# A nanobody against a Bacteroidota RING-type domain-containing protein

A phenylalanine on a helix, with aliphatic and acidic side chains nearby, is the landmark of this site. The target is a RING-type domain-containing protein from Bacteroidota, and the sequence may represent just one domain of it.

Target sequence: MSQKFVECGQHGKQEMALICTHLAHSVSGDTPLGFHEHDEGDMGRPDAWCDQCNMVLDKAETEDELDEWFTSCDHKIVCVNCWDEVKIQNINTSDE

Starting nanobody (VHH): EVQLVESGGGLVQAGGSLRLSCVASGITHVMSFMAWYRQPPGNERDWVATILNDQIFYADSVKGRFTVSRDNAKNTLYLQMNSLEPEDTATYYCWDYIRNIWGQGTLVTVSS

Every structure and binding outcome here is computed, and none comes from an experiment. Residues are numbered sequentially along each chain, not by an antibody scheme.

In the starting model, binder Phe33, Leu52 and Ile98 meet that landmark, target Phe70. Binder Phe57 lies against target Val6, Met16 and Ile77, while CDR3 reaches target Asp42, Asp47 and Asp67. Each mutant is made from the running best, initially the starting nanobody, and is compared with it.

## 1. Y97F/I98Q

In CDR3, binder Tyr97 rests on target Leu18 and hydrogen-bonds to Asp47, while binder Ile98 touches target Phe70. The model says Y97F/I98Q greatly weakens the interface, so the starting design stays. The mutant has no reliable placement from which to read contacts. Removing the hydroxyl that binds Asp47 and putting an amide beside Phe70 could both contribute.

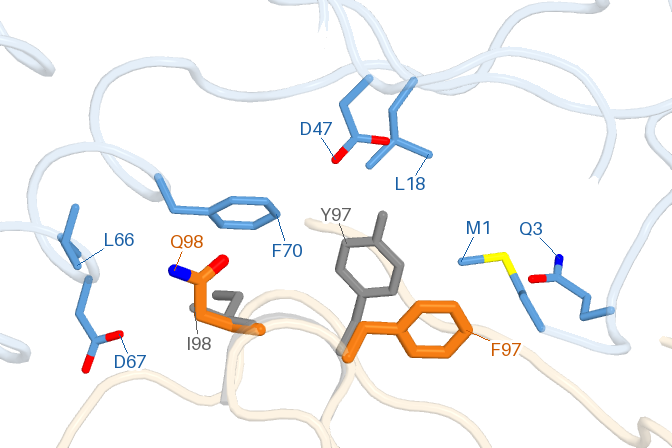
Y97F/I98Q, with old side chains in gray, new ones in orange and target residues, including Leu18, Asp47 and Phe70, in blue. Here and below, any dashes link polar atoms that lie close in one sampled model; the discussion ignores those that don't recur across predictions.

## 2. M31P/I98R

Binder Met31 in CDR1 has no consistent target contact, and Ile98 touches target Phe70. Relative to the running best, M31P/I98R is predicted to bind better, and both substitutions are carried forward.

Arg98 forms salt bridges with target Glu63 and Asp67 and lies along Leu66, Asp67 and Phe70. Arginine plausibly suits this helix because its hydrocarbon stem covers the nonpolar residues while its charged tip meets the acids. Pro31 finds no steady partner, though an effect on loop shape cannot be excluded.

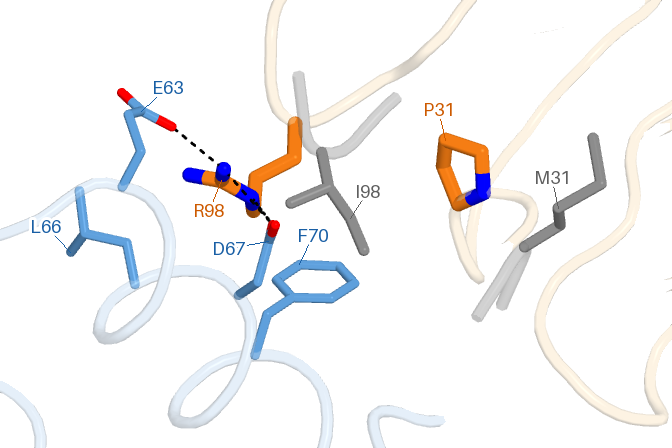
M31P/I98R, shown with target Glu63, Leu66, Asp67 and Phe70.

## 3. F33L

Binder Phe33 in CDR1 sits among target Leu18, Met43, Phe70 and Ile77. F33L is a predicted gain for binding and joins the running best. Leu33 keeps Leu18 and Phe70 but gives up Met43 and Ile77, so the contacts alone do not explain the gain. A smaller, more adaptable hydrophobic side chain may fit with less strain.

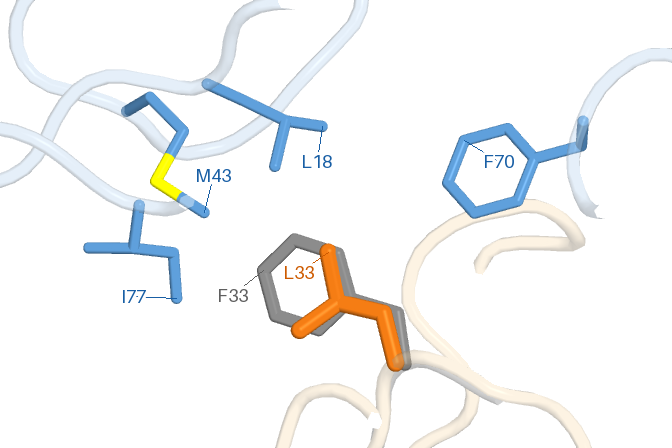
F33L among target Leu18, Met43, Phe70 and Ile77.

## 4. V30Y/Y97R

Binder Val30 in CDR1 makes no lasting contact. Tyr97 now touches target Leu18, Gly41, Met43 and Asp47, hydrogen-bonding to the last. When V30Y/Y97R is modeled, the complex is stabilized, and this mutant becomes the running best.

Arg97 lies against target Glu40, Asp42 and Met43 and forms salt bridges with Asp42 and Asp47. A positive charge beside this acidic loop is the likely benefit, since Tyr30 gains no steady contact, but the substitutions are not tested separately.

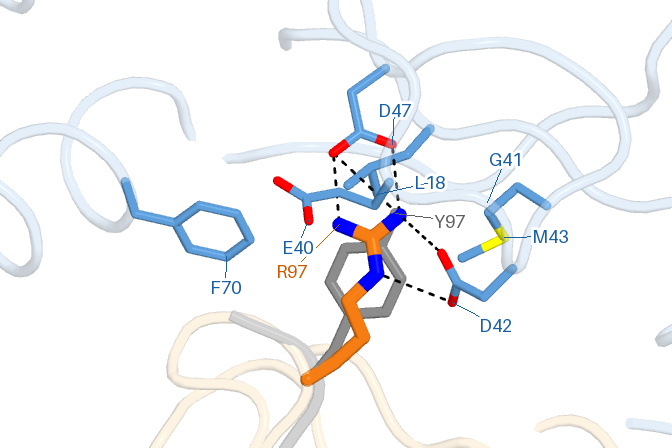
Y97R beside target Glu40, Asp42, Met43 and Asp47.

## 5. F57W

Binder Phe57 in CDR2 covers target Val6, Met16 and Ile77. F57W is likely a wash for predicted binding and is not kept. Trp57 covers the same strand residues, while binder Gln55 loses its hold on target Ile77 and binder Tyr37 leaves target Met1. The patch seems to accept a larger ring, with any benefit perhaps offset by those losses.

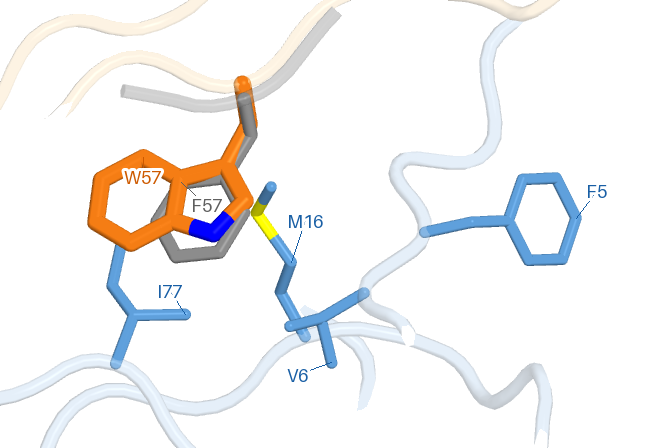
F57W against target Val6, Met16 and Ile77.

## 6. F57V/R97H

Binder Phe57 spans target Val6, Met16 and Ile77, and binder Arg97 pairs with target Asp42 and Asp47. The model says F57V/R97H weakens the interface, so the running best stands.

Val57 reaches only Met16. His97 hydrogen-bonds to the same aspartates and touches target Phe70, but histidine is mostly neutral and the salt bridges are gone. Less hydrophobic cover, less charge or both may outweigh small additions such as a hydrogen bond from binder Tyr37 to target Lys4.

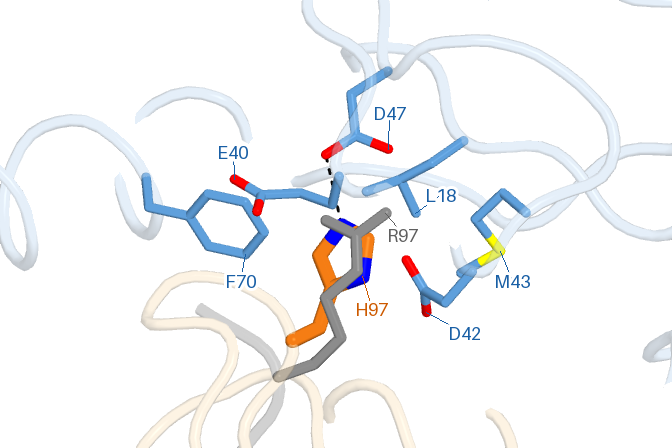
R97H with target Glu40, Asp42, Met43, Asp47 and Phe70.

## 7. T50K/L52P

In CDR2, binder Thr50 grazes target Lys4 and Ile77, and binder Leu52 lies along target His75, Lys76 and Ile77. Relative to the running best, T50K/L52P is predicted to bind far worse and is dropped. No dependable pose emerges, so any explanation is tentative: lysine may be repelled by target Lys4, and proline may distort the CDR2 backbone.

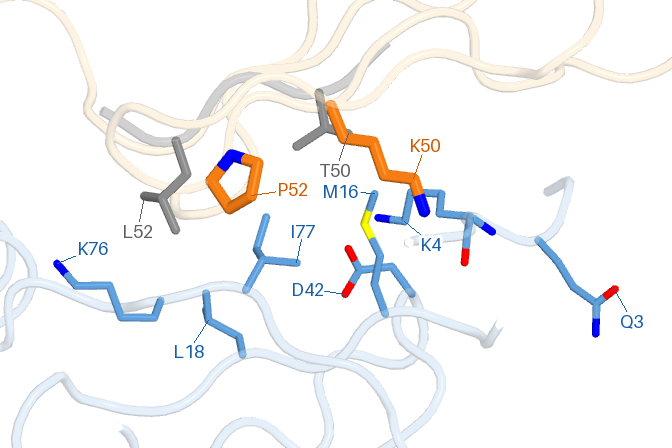
T50K/L52P laid onto the earlier design's pose, near target Lys4, Lys76 and Ile77.

## 8. L33V/R98N

Binder Leu33 touches target Leu18 and Phe70, while binder Arg98 bridges to target Glu63 and Asp67. L33V/R98N is a large predicted loss for binding and is not kept.

Val33 no longer reaches Leu18. Asn98 retains Phe70 and hydrogen-bonds to Asp67, but makes no salt bridge. Both side chains may simply be too short, with lost charge adding to the cost. New contacts from binder His29 and Ser32 to the target helix evidently do not compensate.

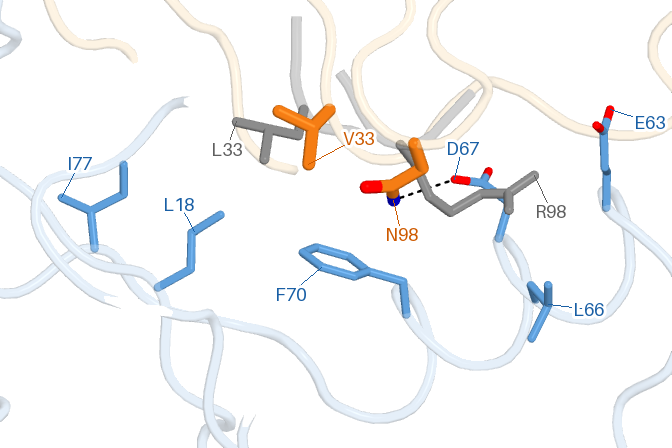
L33V/R98N with target Leu18, Glu63, Asp67 and Phe70.

## 9. L33F/R98G

Binder Leu33, against target Leu18 and Phe70, reverts to phenylalanine, and binder Arg98 gives up the side chain that engages target Glu63, Leu66, Asp67 and Phe70. When L33F/R98G is modeled, the complex is destabilized, and neither substitution is kept.

Phe33 adds target Ile77, but Gly98 holds nothing consistently. The lost helix contacts are a likely cost, and mutant 3 suggests that the reversion contributes too.

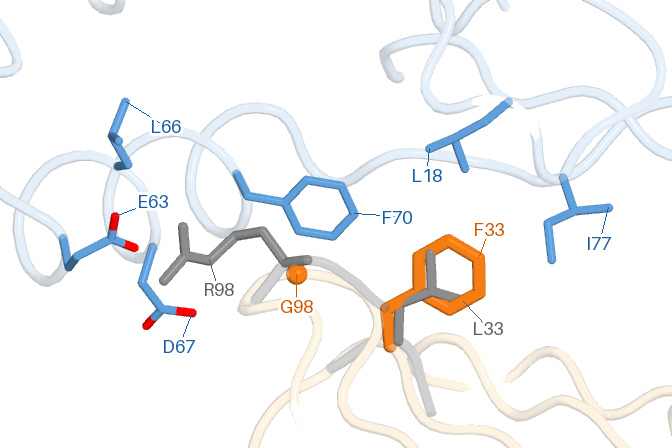
L33F/R98G with target Leu18, Glu63, Asp67, Phe70 and Ile77.

## 10. L52Y

Binder Leu52 rests against target His75, Lys76 and Ile77, where a loop runs into a strand. L52Y is likely a major setback for predicted binding, so leucine stays.

Tyr52 instead touches target Leu18, Phe70, Asp74 and His75, hydrogen-bonding to the backbone and side chain of His75. These contacts look favorable and do not readily explain the size of the loss. The ring may be too bulky to sit against Lys76 and Ile77, and new hydrogen bonds need not repay a poorer fit.

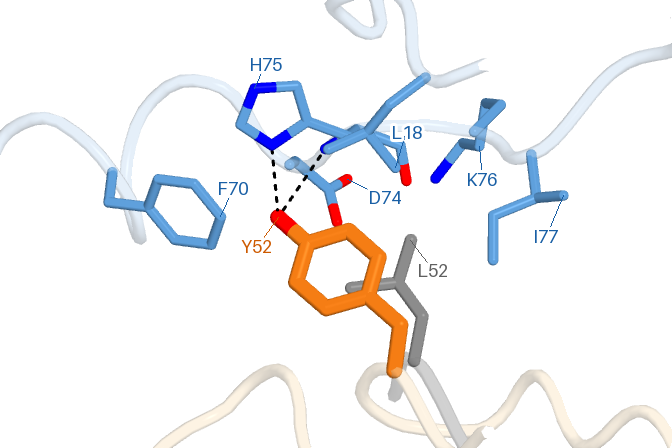
L52Y amid target Leu18, Phe70, Asp74, His75, Lys76 and Ile77.

## 11. L52V/R98W

Binder Leu52 contacts target His75 through Ile77, and binder Arg98 pairs with target Glu63 and Asp67. The model says L52V/R98W sharply weakens the interface, and the running best is unchanged.

Val52 touches target Phe70 and Ile77 but loses His75 and Lys76. Trp98 spreads over target Leu66, Asp67, Trp69 and Phe70 without salt bridges. Aromatic surface may be a poor exchange for charge here, although the shorter Val52 could account for much of the loss.

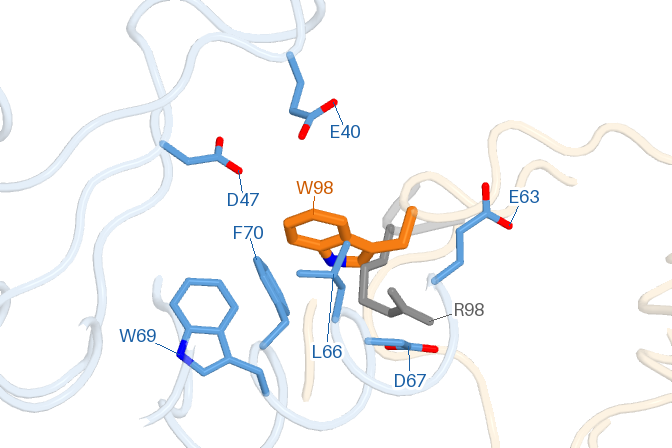
R98W against target Glu63, Leu66, Asp67, Trp69 and Phe70.

## 12. Q55E/R97A

Binder Gln55 in CDR2 touches target Ile77 and hydrogen-bonds to its backbone, while binder Arg97 engages the target's acidic loop. Relative to the running best, Q55E/R97A is expected to bind far worse and is set aside.

Neither new residue keeps a steady contact, and binder Leu33 loses target Leu18. Both substitutions plausibly matter, since glutamate lacks glutamine's side-chain hydrogen-bond donor and alanine has neither arginine's reach nor its charge.

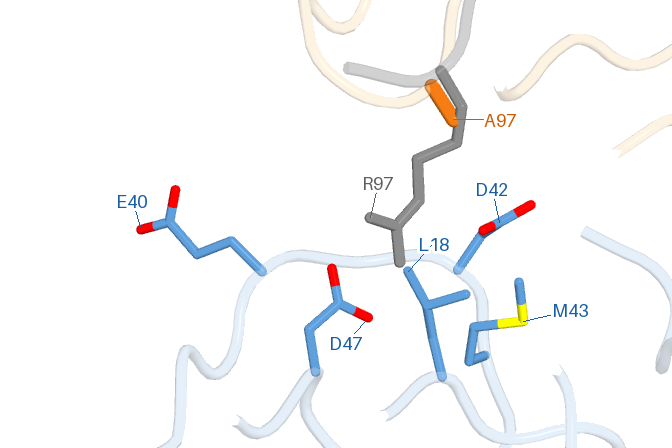
R97A near target Glu40, Asp42, Met43 and Asp47.

## 13. L33M/T50N

Binder Leu33 sits on target Leu18 and Phe70, and binder Thr50 only brushes target Lys4 and Ile77. L33M/T50N is a computed loss for binding and is not carried forward.

Met33 keeps the same partners and Asn50 remains peripheral, so local contacts explain little. Elsewhere, binder Trp47 loses its backbone hydrogen bond to target Ser2 and binder Leu52 leaves target Lys76, while binder Ser32 gains target Phe70 and Thr71. The nanobody may be seated less favorably.

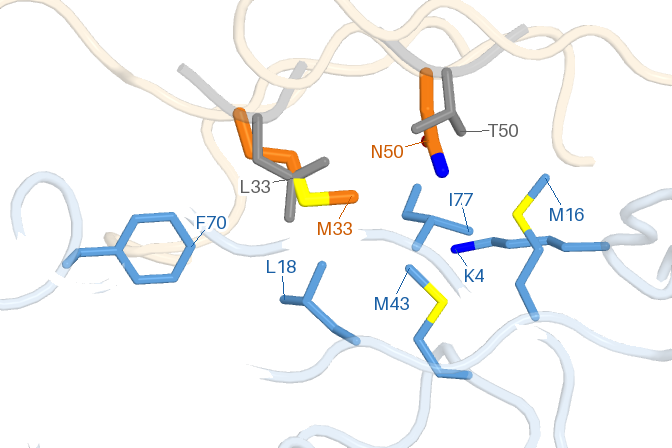
L33M/T50N with target Lys4, Met16, Leu18, Met43 and Phe70.

## 14. Q55Y/F57K

Binder Gln55 and Phe57 both contact target Ile77, with the phenyl ring also covering target Val6 and Met16. When Q55Y/F57K is modeled, the complex is strongly destabilized, and the mutant is dropped.

The nanobody adopts a different pose, with Tyr55 against target His38 and Leu57, and Lys57 hydrogen-bonding to the target backbone at Leu57, Asp58 and Ala60. This probably reflects loss of the original CDR2 fit, as a charged lysine would be poorly suited to the hydrophobic strand patch.

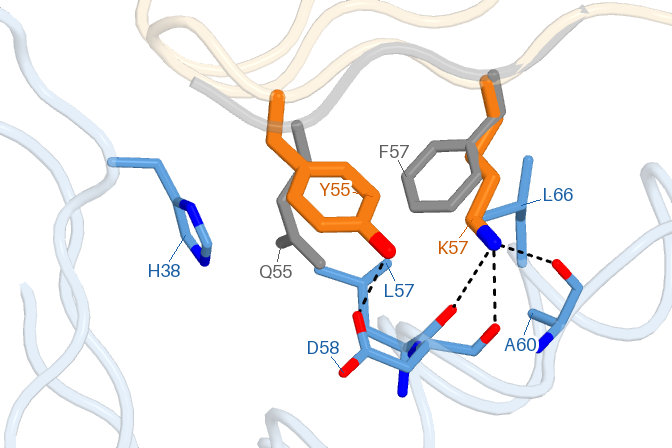
Q55Y/F57K with the old binder laid onto the new pose, near target His38, Leu57, Asp58, Ala60 and Leu66.

## 15. L33V/T50K

Binder Leu33 contacts target Leu18 and Phe70, while binder Thr50 lies just within reach of target Lys4 and Ile77. L33V/T50K is likely a severe setback for modeled binding and is not kept.

The model cannot place this mutant with confidence. The same is true of mutant 7, which casts suspicion on a lysine near target Lys4. However, T50K is never isolated, and L33V also features in the large loss of mutant 8.

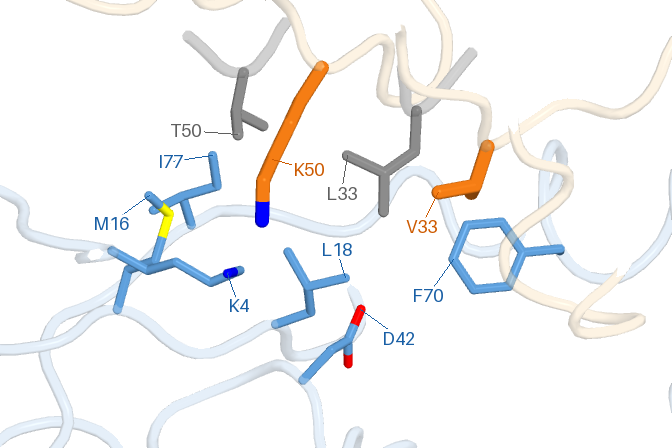
L33V/T50K with target Lys4, Leu18, Phe70 and Ile77.

## 16. R98I

Binder Arg98, which runs along target Leu66 and Phe70 and pairs with Glu63 and Asp67, returns to the starting isoleucine. The model says R98I weakens the interface, so arginine stays.

Ile98 still touches Leu66, Asp67 and Phe70, but the salt bridges vanish and binder Asp96 comes close to the like-charged target Asp67. Because binder Pro31 remains, this reversion isolates arginine's benefit and points to charge as its likely source.

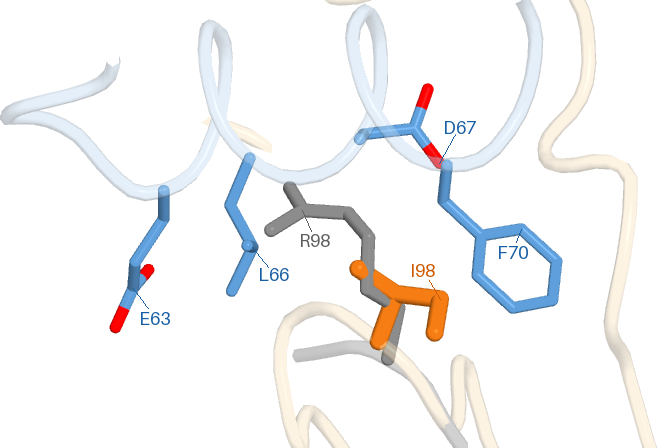
R98I beside target Glu63, Leu66, Asp67 and Phe70.

## 17. R98K

Lysine, also positive, replaces binder Arg98 opposite target Glu63, Leu66, Asp67 and Phe70. Relative to the running best, R98K is expected to bind worse and is not adopted.

Lys98 keeps Phe70 and the Asp67 salt bridge but misses Glu63 and Leu66, and binder Leu33 loses target Leu18. Charge alone appears insufficient: arginine's longer reach and broad guanidinium group may be what lets it span the helix acids.

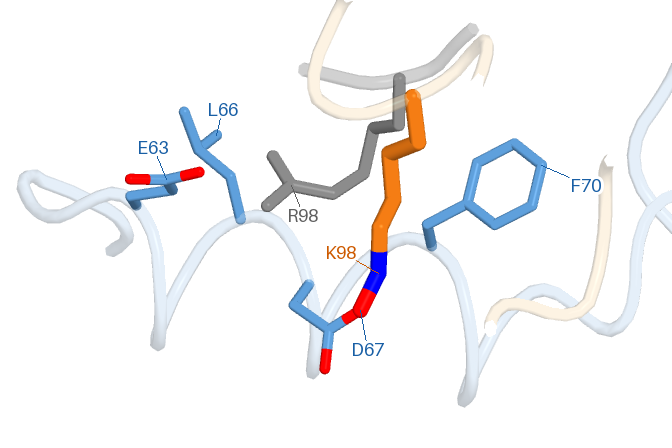
R98K facing target Glu63, Leu66, Asp67 and Phe70.

## 18. T50I/R97F

Binder Thr50 lightly touches target Lys4 and Ile77, and binder Arg97 forms salt bridges with target Asp42 and Asp47. T50I/R97F is a large predicted loss for binding, leaving the running best in place.

Ile50 settles against Lys4, while Phe97 touches target Leu18, Met43, Asp47 and Phe70. Framework contacts with the target's N-terminus also rearrange. A nonpolar ring cannot satisfy the loop's carboxylates, which is a likely cost, though Ile50 may share responsibility.

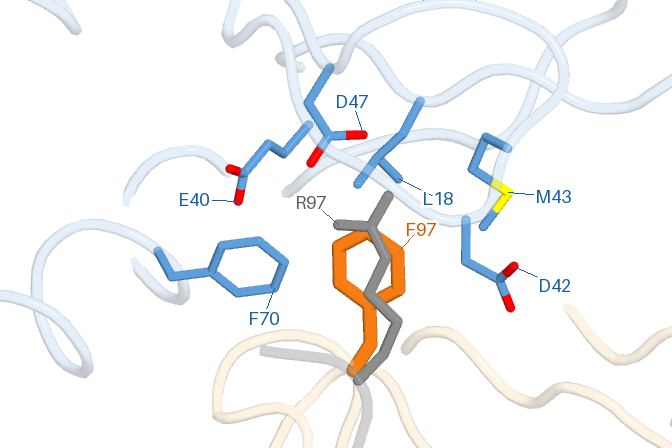
R97F with target Leu18, Asp42, Met43, Asp47 and Phe70.

## 19. S32P

Binder Ser32 in CDR1 only skims target Phe70. When S32P is modeled, the complex is essentially unaffected, and serine is retained. Pro32 makes fuller contact with Phe70 without a clear benefit, suggesting that this edge of the interface accepts a rigid residue but gains little from it.

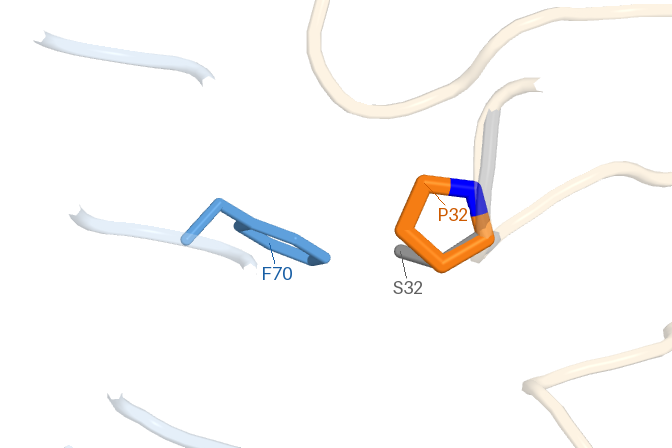
S32P next to target Phe70.

## The resulting design and what the target favors

The overall best is mutant 4, which carries V30Y/M31P/F33L/Y97R/I98R. It is predicted to bind far better than the starting nanobody, and its interface is modeled with confidence.

Final sequence: EVQLVESGGGLVQAGGSLRLSCVASGITHYPSLMAWYRQPPGNERDWVATILNDQIFYADSVKGRFTVSRDNAKNTLYLQMNSLEPEDTATYYCWDRRRNIWGQGTLVTVSS

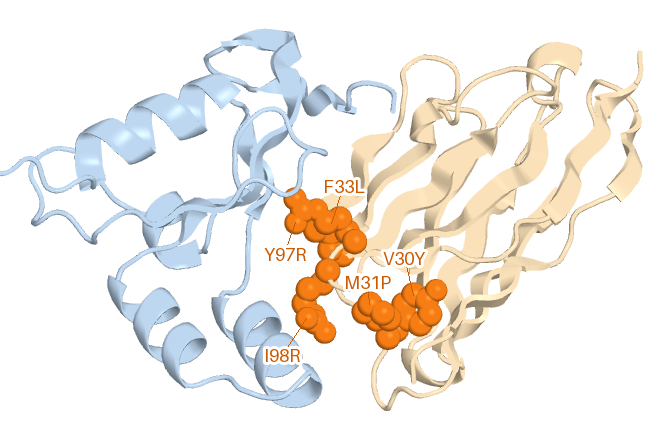
The whole final complex, with the target in pale blue, the binder in pale orange and side chains that differ from the start as orange spheres.

The predictions favor a positively charged CDR3 beside closely fitted hydrophobic contacts. Binder position 98 does best with arginine, which spans target Glu63 and Asp67 while covering Phe70 and outperforms both isoleucine and lysine. Arginine is also favored at binder position 97, facing target Asp42 and Asp47, although all the evidence there comes from paired substitutions.

At the hydrophobic center, the models prefer leucine to the aromatic residues tried at binder position 33, against target Leu18 and Phe70, and at position 52, against target His75 through Ile77. Binder position 57 accepts phenylalanine or tryptophan over target Val6, Met16 and Ile77, and binder Gln55 adds a hydrogen bond to the target backbone. Binder Tyr37, Trp47, Asp60, Trp95, Arg99 and Trp102 also contact the target, but their preferences are untested.

The predictions argue against removing either introduced arginine or putting tyrosine at binder position 52. With less certainty, because these changes come in pairs, they also disfavor valine at 33, 52 or 57, methionine at 33, proline at 52, lysine at 57 and the tested replacements of Thr50 and Gln55. On this surface, matching size and charge appears to matter more than adding contacts.